# Tuning a nanobody against a CesT family chaperone

The target is a CesT family type III secretion chaperone from Oxalobacteraceae, possibly one domain of the full protein.

Target sequence: MPKNIRLLLETRGVSVRECLRTDGRYSLAYDGGRLDVYPLAGGRLVLETMLAELPTETSQRRVMLESALRYSTSQMKIRQDTLAQTPAADALVLQCELDSTASLLDMEASVSQFLNAAERWRRVLRPTQKSESVPWQR

Starting nanobody: QVQLVESGGGLVQAGGSLRLSCAASGITGPFASMAWYRQDPGKQRALVARIISNGRTLYDDSVKGRFTISRDNAKNTVHLQMNSLKPEDTAVYYCNAIPRGDLGGYWGQGTQVTVSS

Predicted complex (target, then binder):
């Protein structure tokens, strides 16, 4: 288990055992949802959070996916986050990779940037709610 | 309802000192950690110092030896003693308080620190 994940959990007052799921992911709740953290081969970590459930109605589903594609394209030069669809839950998730050897300060910064990006995604994906405020200015 | 109120910012000459304070209200349990972040124009907030409920402290390298974070659990208050201030320390400083198990926690409205040369 990477040292930076352990330290991150310690600053939130939780242990590995409290956060470790049976699928090997570490999962933390927060006001905007849940953050999953899990390792990849080669010393990389993945951050993942759910953005939205995909609608079951075909027209609404298509509109959401088209909006997601357009926004994803606009963000390619700004961030290296990946939009993905869950195979089991019919939801859109945001992912990014971190170096597991990053300092705690860098990891906290990366997590903060990732969660701010996720909030921007959630606003884009909500068909009836649009925020005029920028998340990183709170 | 949790509220964080920062105080102690202001204008100070280089080499001077300031003491920032942040009082939290609206929660009865202790926070897992409390911290100070800074934000420069056009940038994201950056961690300056954090104090964990077990007493461990973390500092950005640029402030080690000059800043000291402390907390008063009885008053749910965190302080940042800022000594030997430099113009580079000029920023808006935000208080952060993280309840147990929370990822991001609560944020104050920020207090301006300006260090003149």
């Amino acid at each position: 288990m990477p040292k930076n994940i352990r330290l991150l959990l310690e600053t939130r007052g939780v242990s590995v055992r409290e956060c470790l799921r049976t699928d090997g992911r570490y999962s933390l709740a927060y006001d905007g949802g849940r953050l999953d953290v899990y390792p990849l081969a080669g010393g990389r970590l993945v951050l993942e959070t759910m953005l939205a459930e995909l609608p079951t109605e075909t027209s609404q589903r298509r509109v959401m996916l088209e909006s997601a594609l357009r926004y994803s394209t606009s963000q390619m030069k700004i961030r290296q986050d990946t939009l993905a669809q869950t195979p089991a839950a019919d939801a859109l998730v945001l992912q990014c990779e971190l170096d597991s050897t990053a300092s705690l300060l860098d990891m906290e910064a990366s997590v903060s940037q990732f969660l701010n990006a996720a909030e921007r995604w959630r606003r884009v994906l909500r068909p009836t709610q649009k925020s005029e405020s920028v998340p990183w200015q709170r | 309802q949790v509220q964080l109120v920062e105080s102690g910012g202001g204008l100070v000459q280089a080499g001077g000192s300031l003491r920032l304070s942040c009082a939290a209200s609206g929660i009865t349990g202790p926070f897992a950690s409390m911290a100070w972040y800074r934000q420069d124009p056009g940038k994201q907030r950056a961690l300056v110092a954090r104090i964990i409920s077990n007493g461990r402290t973390l500092y950005d390298d640029s402030v080690k030896g000059r800043f000291t974070i402390s907390r008063d659990n009885a008053k749910n208050t965190v302080h940042l003693q800022m000594n030997s201030l430099k113009p580079e320390d000029t920023a808006v400083y935000y208080c952060n308080a993280i309840p147990r198990g929370d990822l991001g926690g609560y944020w104050g409205q920020g207090t301006q620190v300006t260090v003149s040369s």

The site spans two helical stretches of the target, Leu7 to Arg12 and Leu104 to Leu115, plus the strand and loop around Tyr30. Numbering is sequential along each chain, and every swap is in the nanobody. The structures are computed, and each outcome is inferred from how favorable the modelled interface looks, with nothing measured.

## 1. Positions 52, 58 and 100

Swapping Ile52 to Ser, Leu58 to Ala and Arg100 to Lys is predicted to diminish binding. In the starting design, Ile52 rests on target Thr11, Leu58 on target Leu104, and Arg100 grips target Gly13 and Glu18. The variant cannot be placed reliably, perhaps because smaller side chains give up hydrophobic contact and Lys offers fewer hydrogen bonds.

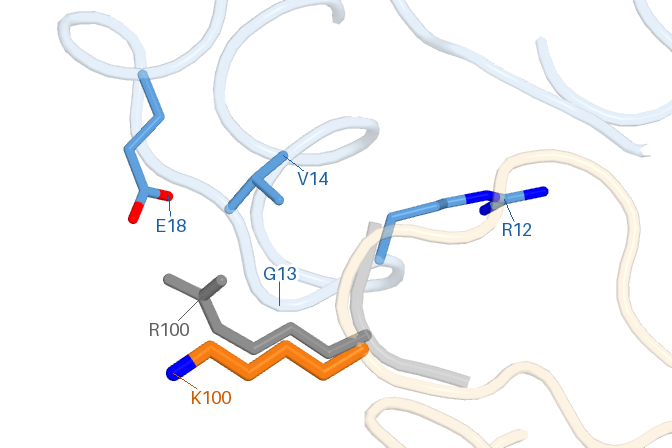
Arg100 to Lys overlaid on the earlier pose near Gly13 and Glu18, with the old side chain gray, the new one orange and target residues blue. Throughout, dashed lines are the polar contacts of just the one model drawn; the text follows the consensus of the predictions, so the two can differ.

## 2. Positions 59, 101 and 103

Tyr59 to Trp, Gly101 to Ile and Leu103 to Asp are together predicted to be harmful. Tyr59 has no steady contact, but Gly101 hydrogen-bonds backbone to backbone with target Arg12, and Leu103 lies against target Tyr30, Val111 and Leu115. No dependable pose emerges. Burying a carboxylate among those nonpolar groups is one likely cost.

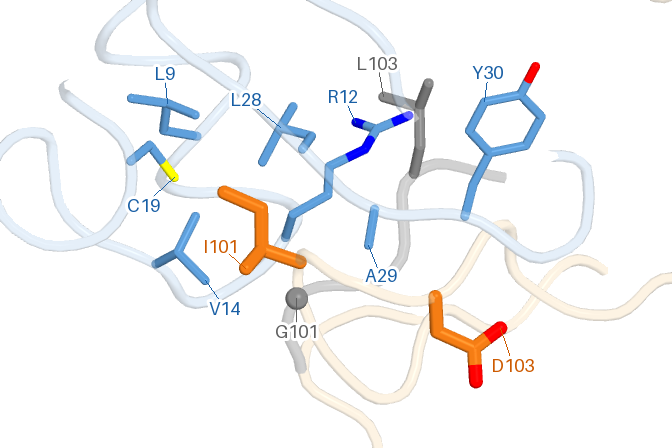
Gly101 to Ile and Leu103 to Asp overlaid on the earlier pose near target Arg12 and Tyr30.

## 3. Positions 58, 103 and 104

Leu58 to Asp, Leu103 to Phe and Gly104 to Pro are predicted to boost binding, making this the running best. Phe103 trades target Tyr30 for Leu8, Leu28, Leu35 and Arg12, while keeping Val111 and Leu115. The ring plausibly fills this hydrophobic pocket better, and Pro104 may stiffen CDR3, though neither is tested alone. Asp58 only grazes target Leu7, and Arg50 loses its salt bridge to target Glu108.

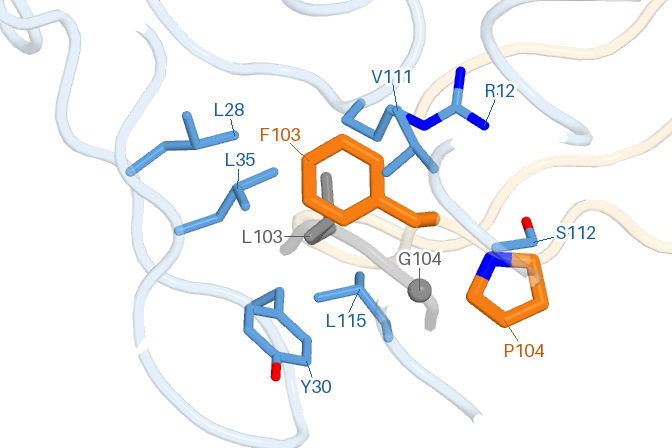
Leu103 to Phe and Gly104 to Pro near target Leu28, Val111 and Leu115.

## 4. Positions 32, 98 and 102

With Ala32 to Tyr, Ile98 to His and Asp102 to Glu, predicted binding diminishes sharply. Ala32 and Ile98 both lean on target Arg12, and Ile98 also touches Thr11. The new pose is uncertain, but two rings may crowd this spot. Glu102 also retains a negative charge that, on Asp102, sits near target Asp31.

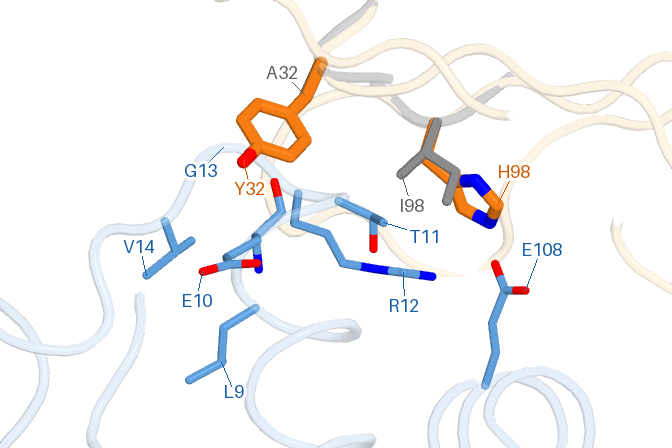
Ala32 to Tyr and Ile98 to His overlaid on the earlier pose near target Thr11 and Arg12.

## 5. Positions 33, 50 and 102

Ser33 to Thr, Arg50 to His and Asp102 to Tyr are predicted to be very harmful. Ser33 hydrogen-bonds to the backbone of target Thr11, and Arg50 rests against the same residue. Even an extra methyl might disturb that fit, although the variant's placement is too doubtful to tell.

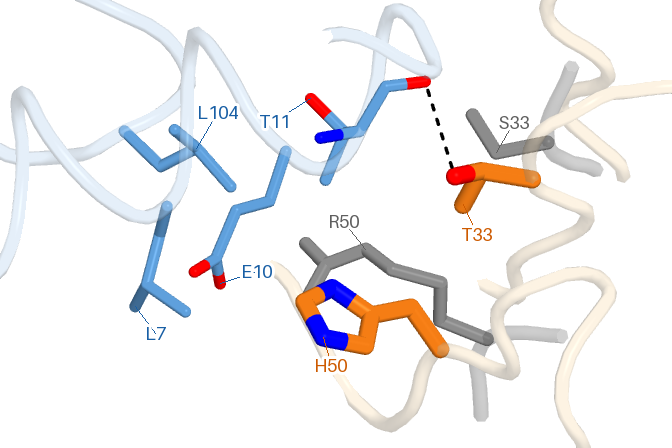
Ser33 to Thr and Arg50 to His near target Glu10 and Thr11.

## 6. Positions 32, 98 and 99

Changing Ala32 to Glu, Ile98 to His and Pro99 to Ala is predicted to diminish binding greatly. All three original residues meet target Arg12, Pro99 only lightly. Glu could in principle pair with that arginine, yet no convincing complex forms. Like variant 4, this one replaces compact nonpolar contacts with larger, more polar groups.

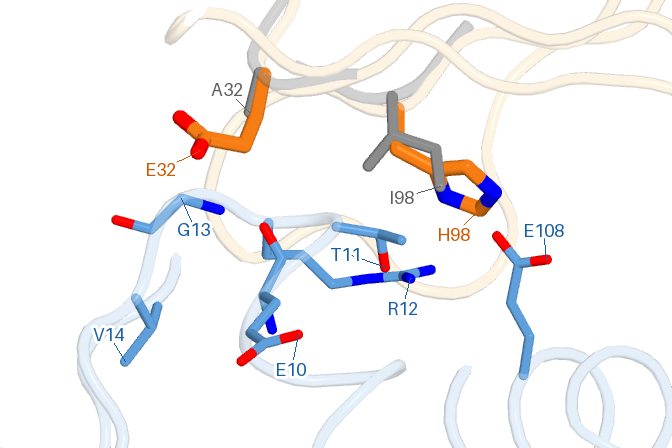
Ala32 to Glu and Ile98 to His overlaid on the earlier pose near target Arg12 and Gly13.

## 7. Positions 102, 103 and 104

The combination of Asp102 to Ser, Phe103 to Leu and Pro104 to Ala is predicted to be strongly harmful. It removes both the ring in the hydrophobic pocket and the neighboring proline, leaving no trustworthy pose. Leu103 docks in the starting design, so the surrounding loop probably matters too.

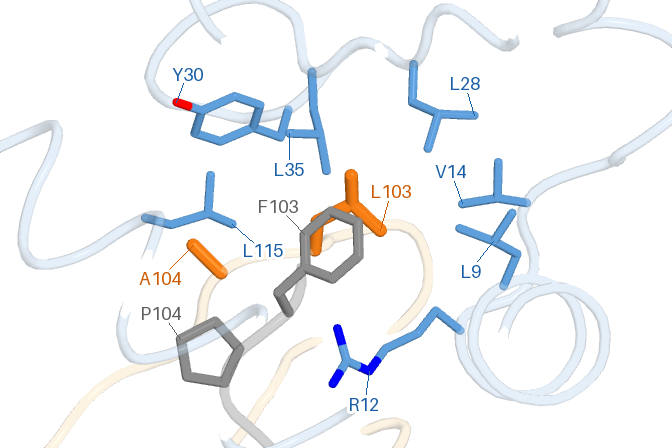
Phe103 to Leu and Pro104 to Ala near target Leu28, Tyr30 and Leu115.

## 8. Positions 52, 56 and 58

Ile52 to Leu, Arg56 to Gly and Asp58 to Gly bring a large predicted drop in binding. Ile52 touches target Glu10, and Arg56 forms a salt bridge with it. The new arrangement is unresolved, but glycine cannot supply that charge, and two glycines may loosen CDR2.

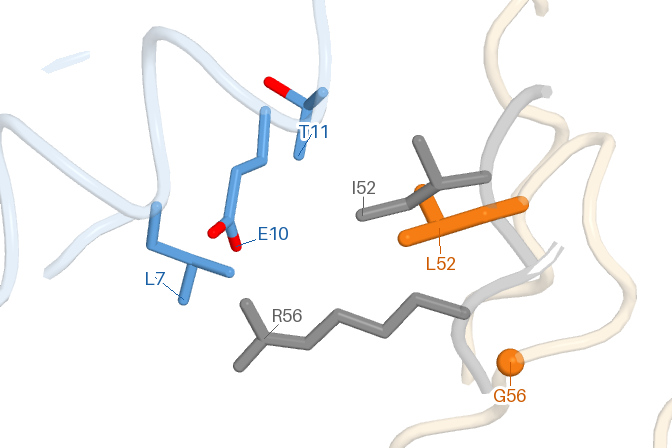
Ile52 to Leu and Arg56 to Gly near target Glu10 and Thr11.

## 9. Positions 32 and 99

Ala32 to Pro and Pro99 to Thr are predicted to be helpful, and both enter the running best. Pro32 keeps the contact with target Arg12, while the backbones of Thr99 and Arg100 gain hydrogen bonds to it. Arg100 also reaches target Val14 and Glu18. These gains apparently outweigh losing the Gly101 backbone bond and Phe103's contacts with target Leu8 and Leu28.

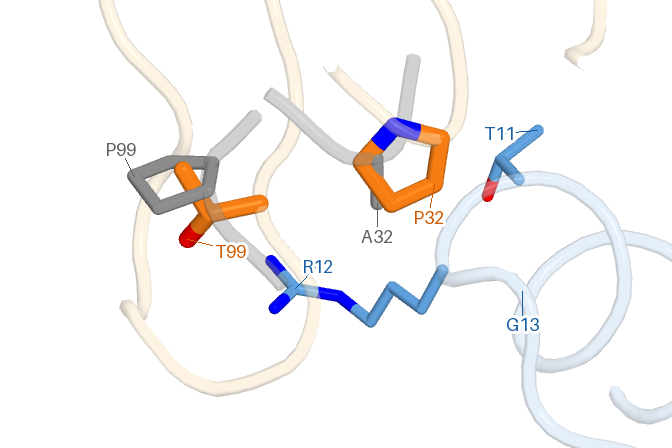
Ala32 to Pro and Pro99 to Thr near target Arg12 and Gly13.

## 10. Positions 32, 52 and 102

Pro32 to Ala, Ile52 to Leu and Asp102 to Ala are predicted to diminish binding substantially. Ala32 still touches target Arg12, Leu52 still skims Glu10 and Thr11, and the backbone of residue 102 still bonds to Arg12. These unchanged contacts do not explain the drop.

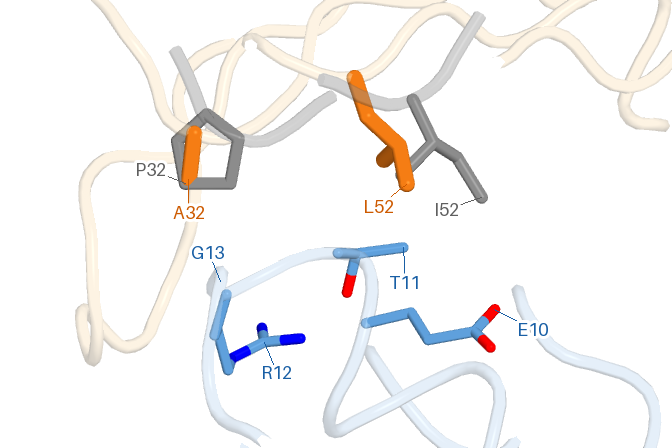
Pro32 to Ala and Ile52 to Leu near target Thr11 and Arg12.

## 11. Positions 33, 98 and 103

Swapping Ser33 to Asn, Ile98 to Leu and Phe103 to Arg is predicted to be very harmful. The first two reshape the contacts with target Thr11. The third puts a positive charge where the ring meets target Val111, Leu115 and the likewise positive Arg12. That mismatch could explain why the variant finds no settled pose.

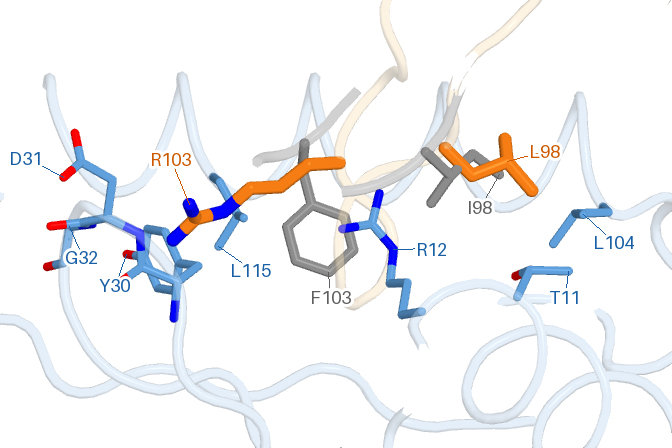
Phe103 to Arg and Ile98 to Leu overlaid on the earlier pose near target Thr11, Arg12 and Tyr30.

## 12. Positions 33, 56 and 103

Predicted binding diminishes steeply with Ser33 to Gly, Arg56 to Thr and Phe103 to Met. Gone are the hydroxyl beside target Thr11, the charge paired with target Glu10 and the rigid ring in the pocket. With the docking uncertain, any of these could be responsible.

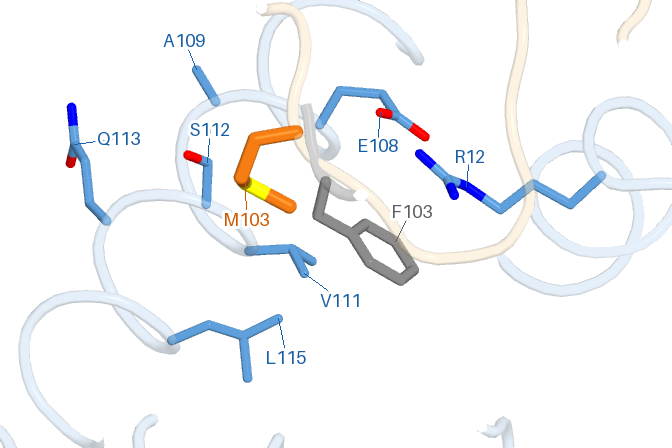
Phe103 to Met overlaid on the earlier pose near target Val111 and Leu115.

## 13. Positions 52, 99 and 102

Ile52 to Leu, Thr99 to Pro and Asp102 to Ala are predicted to boost binding, and all three join the running best. Gly101 regains its backbone bond to target Arg12, Phe103 recovers Leu8, and Pro32 adds Gly13, although Ser33, residue 99 and Arg100 each lose a hydrogen bond. Ala102 keeps its backbone bond to Arg12 with no charge to repel target Asp31.

Variant 10 also has Leu52 and Ala102, but with Ala32 and Thr99. Their value therefore seems to depend on having proline at 32, 99 or both.

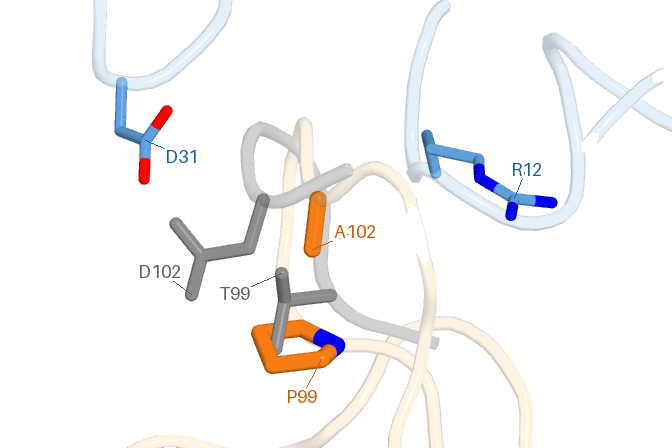
Asp102 to Ala and Thr99 to Pro near target Arg12 and Asp31.

## 14. Positions 33 and 101

Ser33 to Pro with Gly101 to Ile is predicted to be severely harmful. Ser33 nestles against target Thr11, and Gly101 bonds to the Arg12 backbone. The variant has no reliable placement, possibly because both swaps restrict the backbone where it approaches the target closely.

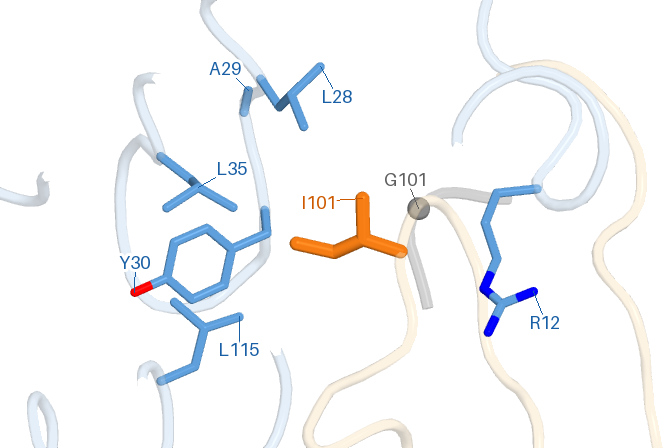
Gly101 to Ile near target Arg12, Leu28 and Tyr30.

## 15. Positions 52, 56 and 99

Leu52 to Pro, Arg56 to Tyr and Pro99 to Ser are predicted to diminish binding greatly, with no clear pose. Leu52 and Pro99 make only glancing contacts, so their swaps may act through loop shape. Tyr cannot reproduce Arg56's salt bridge with target Glu10.

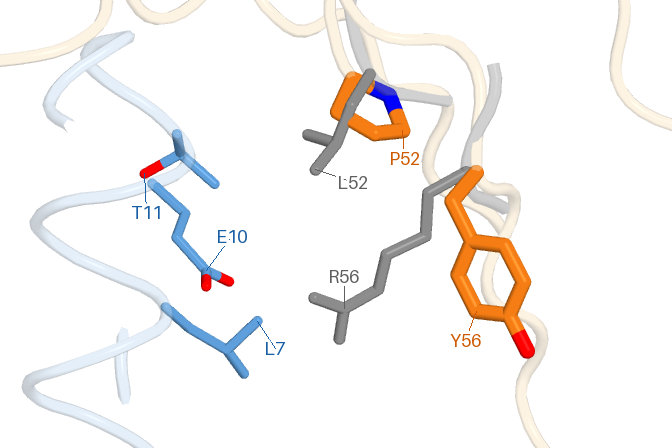
Arg56 to Tyr and Leu52 to Pro overlaid on the earlier pose near target Glu10 and Thr11.

## 16. Positions 32, 57 and 103

Together, Pro32 to Ala, Thr57 to Ala and Phe103 to Leu are predicted to be harmful. Ala32 loses target Gly13, while position 57 has no steady contact either way. Leu103 shifts toward target Tyr30 and Leu35, leaving Leu8, Val111, Ser112 and Leu115. Pro104 and Gly105 also release target Glu108, suggesting that CDR3's hold on that helix weakens.

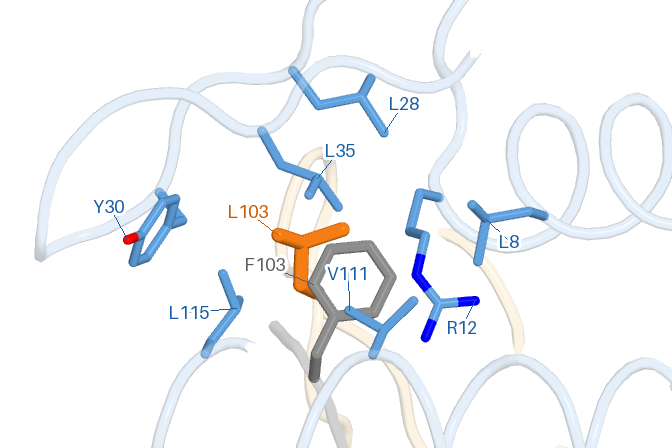
Phe103 to Leu near target Leu8, Tyr30 and Val111.

## 17. Positions 32, 101 and 103

Pro32 to Asn, Gly101 to Trp and Phe103 to Leu are predicted to diminish binding sharply. All three original residues contact target Arg12, and the variant cannot be positioned with confidence. Trp may be too bulky for glycine's place, compounding the loss of the ring at 103.

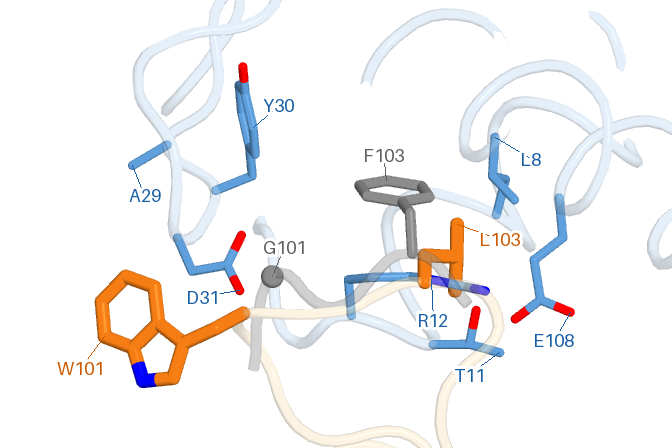
Phe103 to Leu and Gly101 to Trp overlaid on the earlier pose near target Arg12 and Tyr30.

## What this target wants

Variant 13 is the overall best, with a confidently modelled interface and far better predicted binding than the start. It carries Pro32, Leu52, Asp58, Ala102, Phe103 and Pro104.

Final sequence: QVQLVESGGGLVQAGGSLRLSCAASGITGPFPSMAWYRQDPGKQRALVARILSNGRTDYDDSVKGRFTISRDNAKNTVHLQMNSLKPEDTAVYYCNAIPRGAFPGYWGQGTQVTVSS

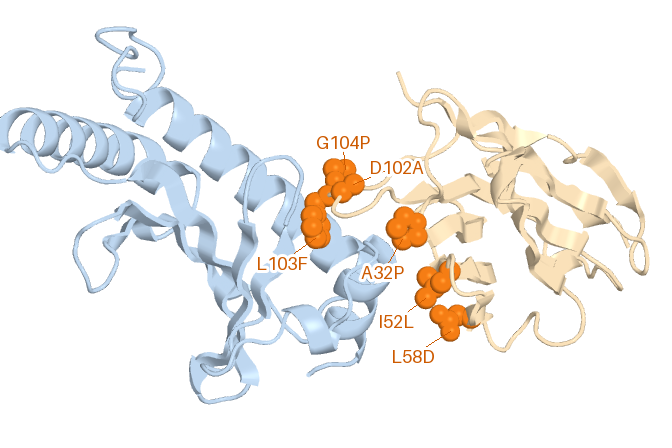
The final complex, with the target pale blue, the nanobody pale orange and side chains that differ from the start as orange spheres.

The predictions favor a binder that wraps around target Thr11, Arg12 and Gly13. That means compact Pro32 and Ser33, hydrophobic Ile98, Arg100 bonding to the Gly13 backbone, and small residues at 101 and 102 whose backbones reach Arg12. They also favor an aromatic ring at 103, among target Leu8, Leu28, Val111 and Leu115, and a positive charge at 56 facing target Glu10. Pro104 and Gly105 meet target Glu108, while framework Tyr37 and Trp107 cover target Leu105.

The predictions disfavor charge at 103, bulk at 101, large polar residues at 32, and replacing Ser33, Arg56 or Ile98. Every variant combines swaps, so these are patterns across variants, and no position's effect is established alone.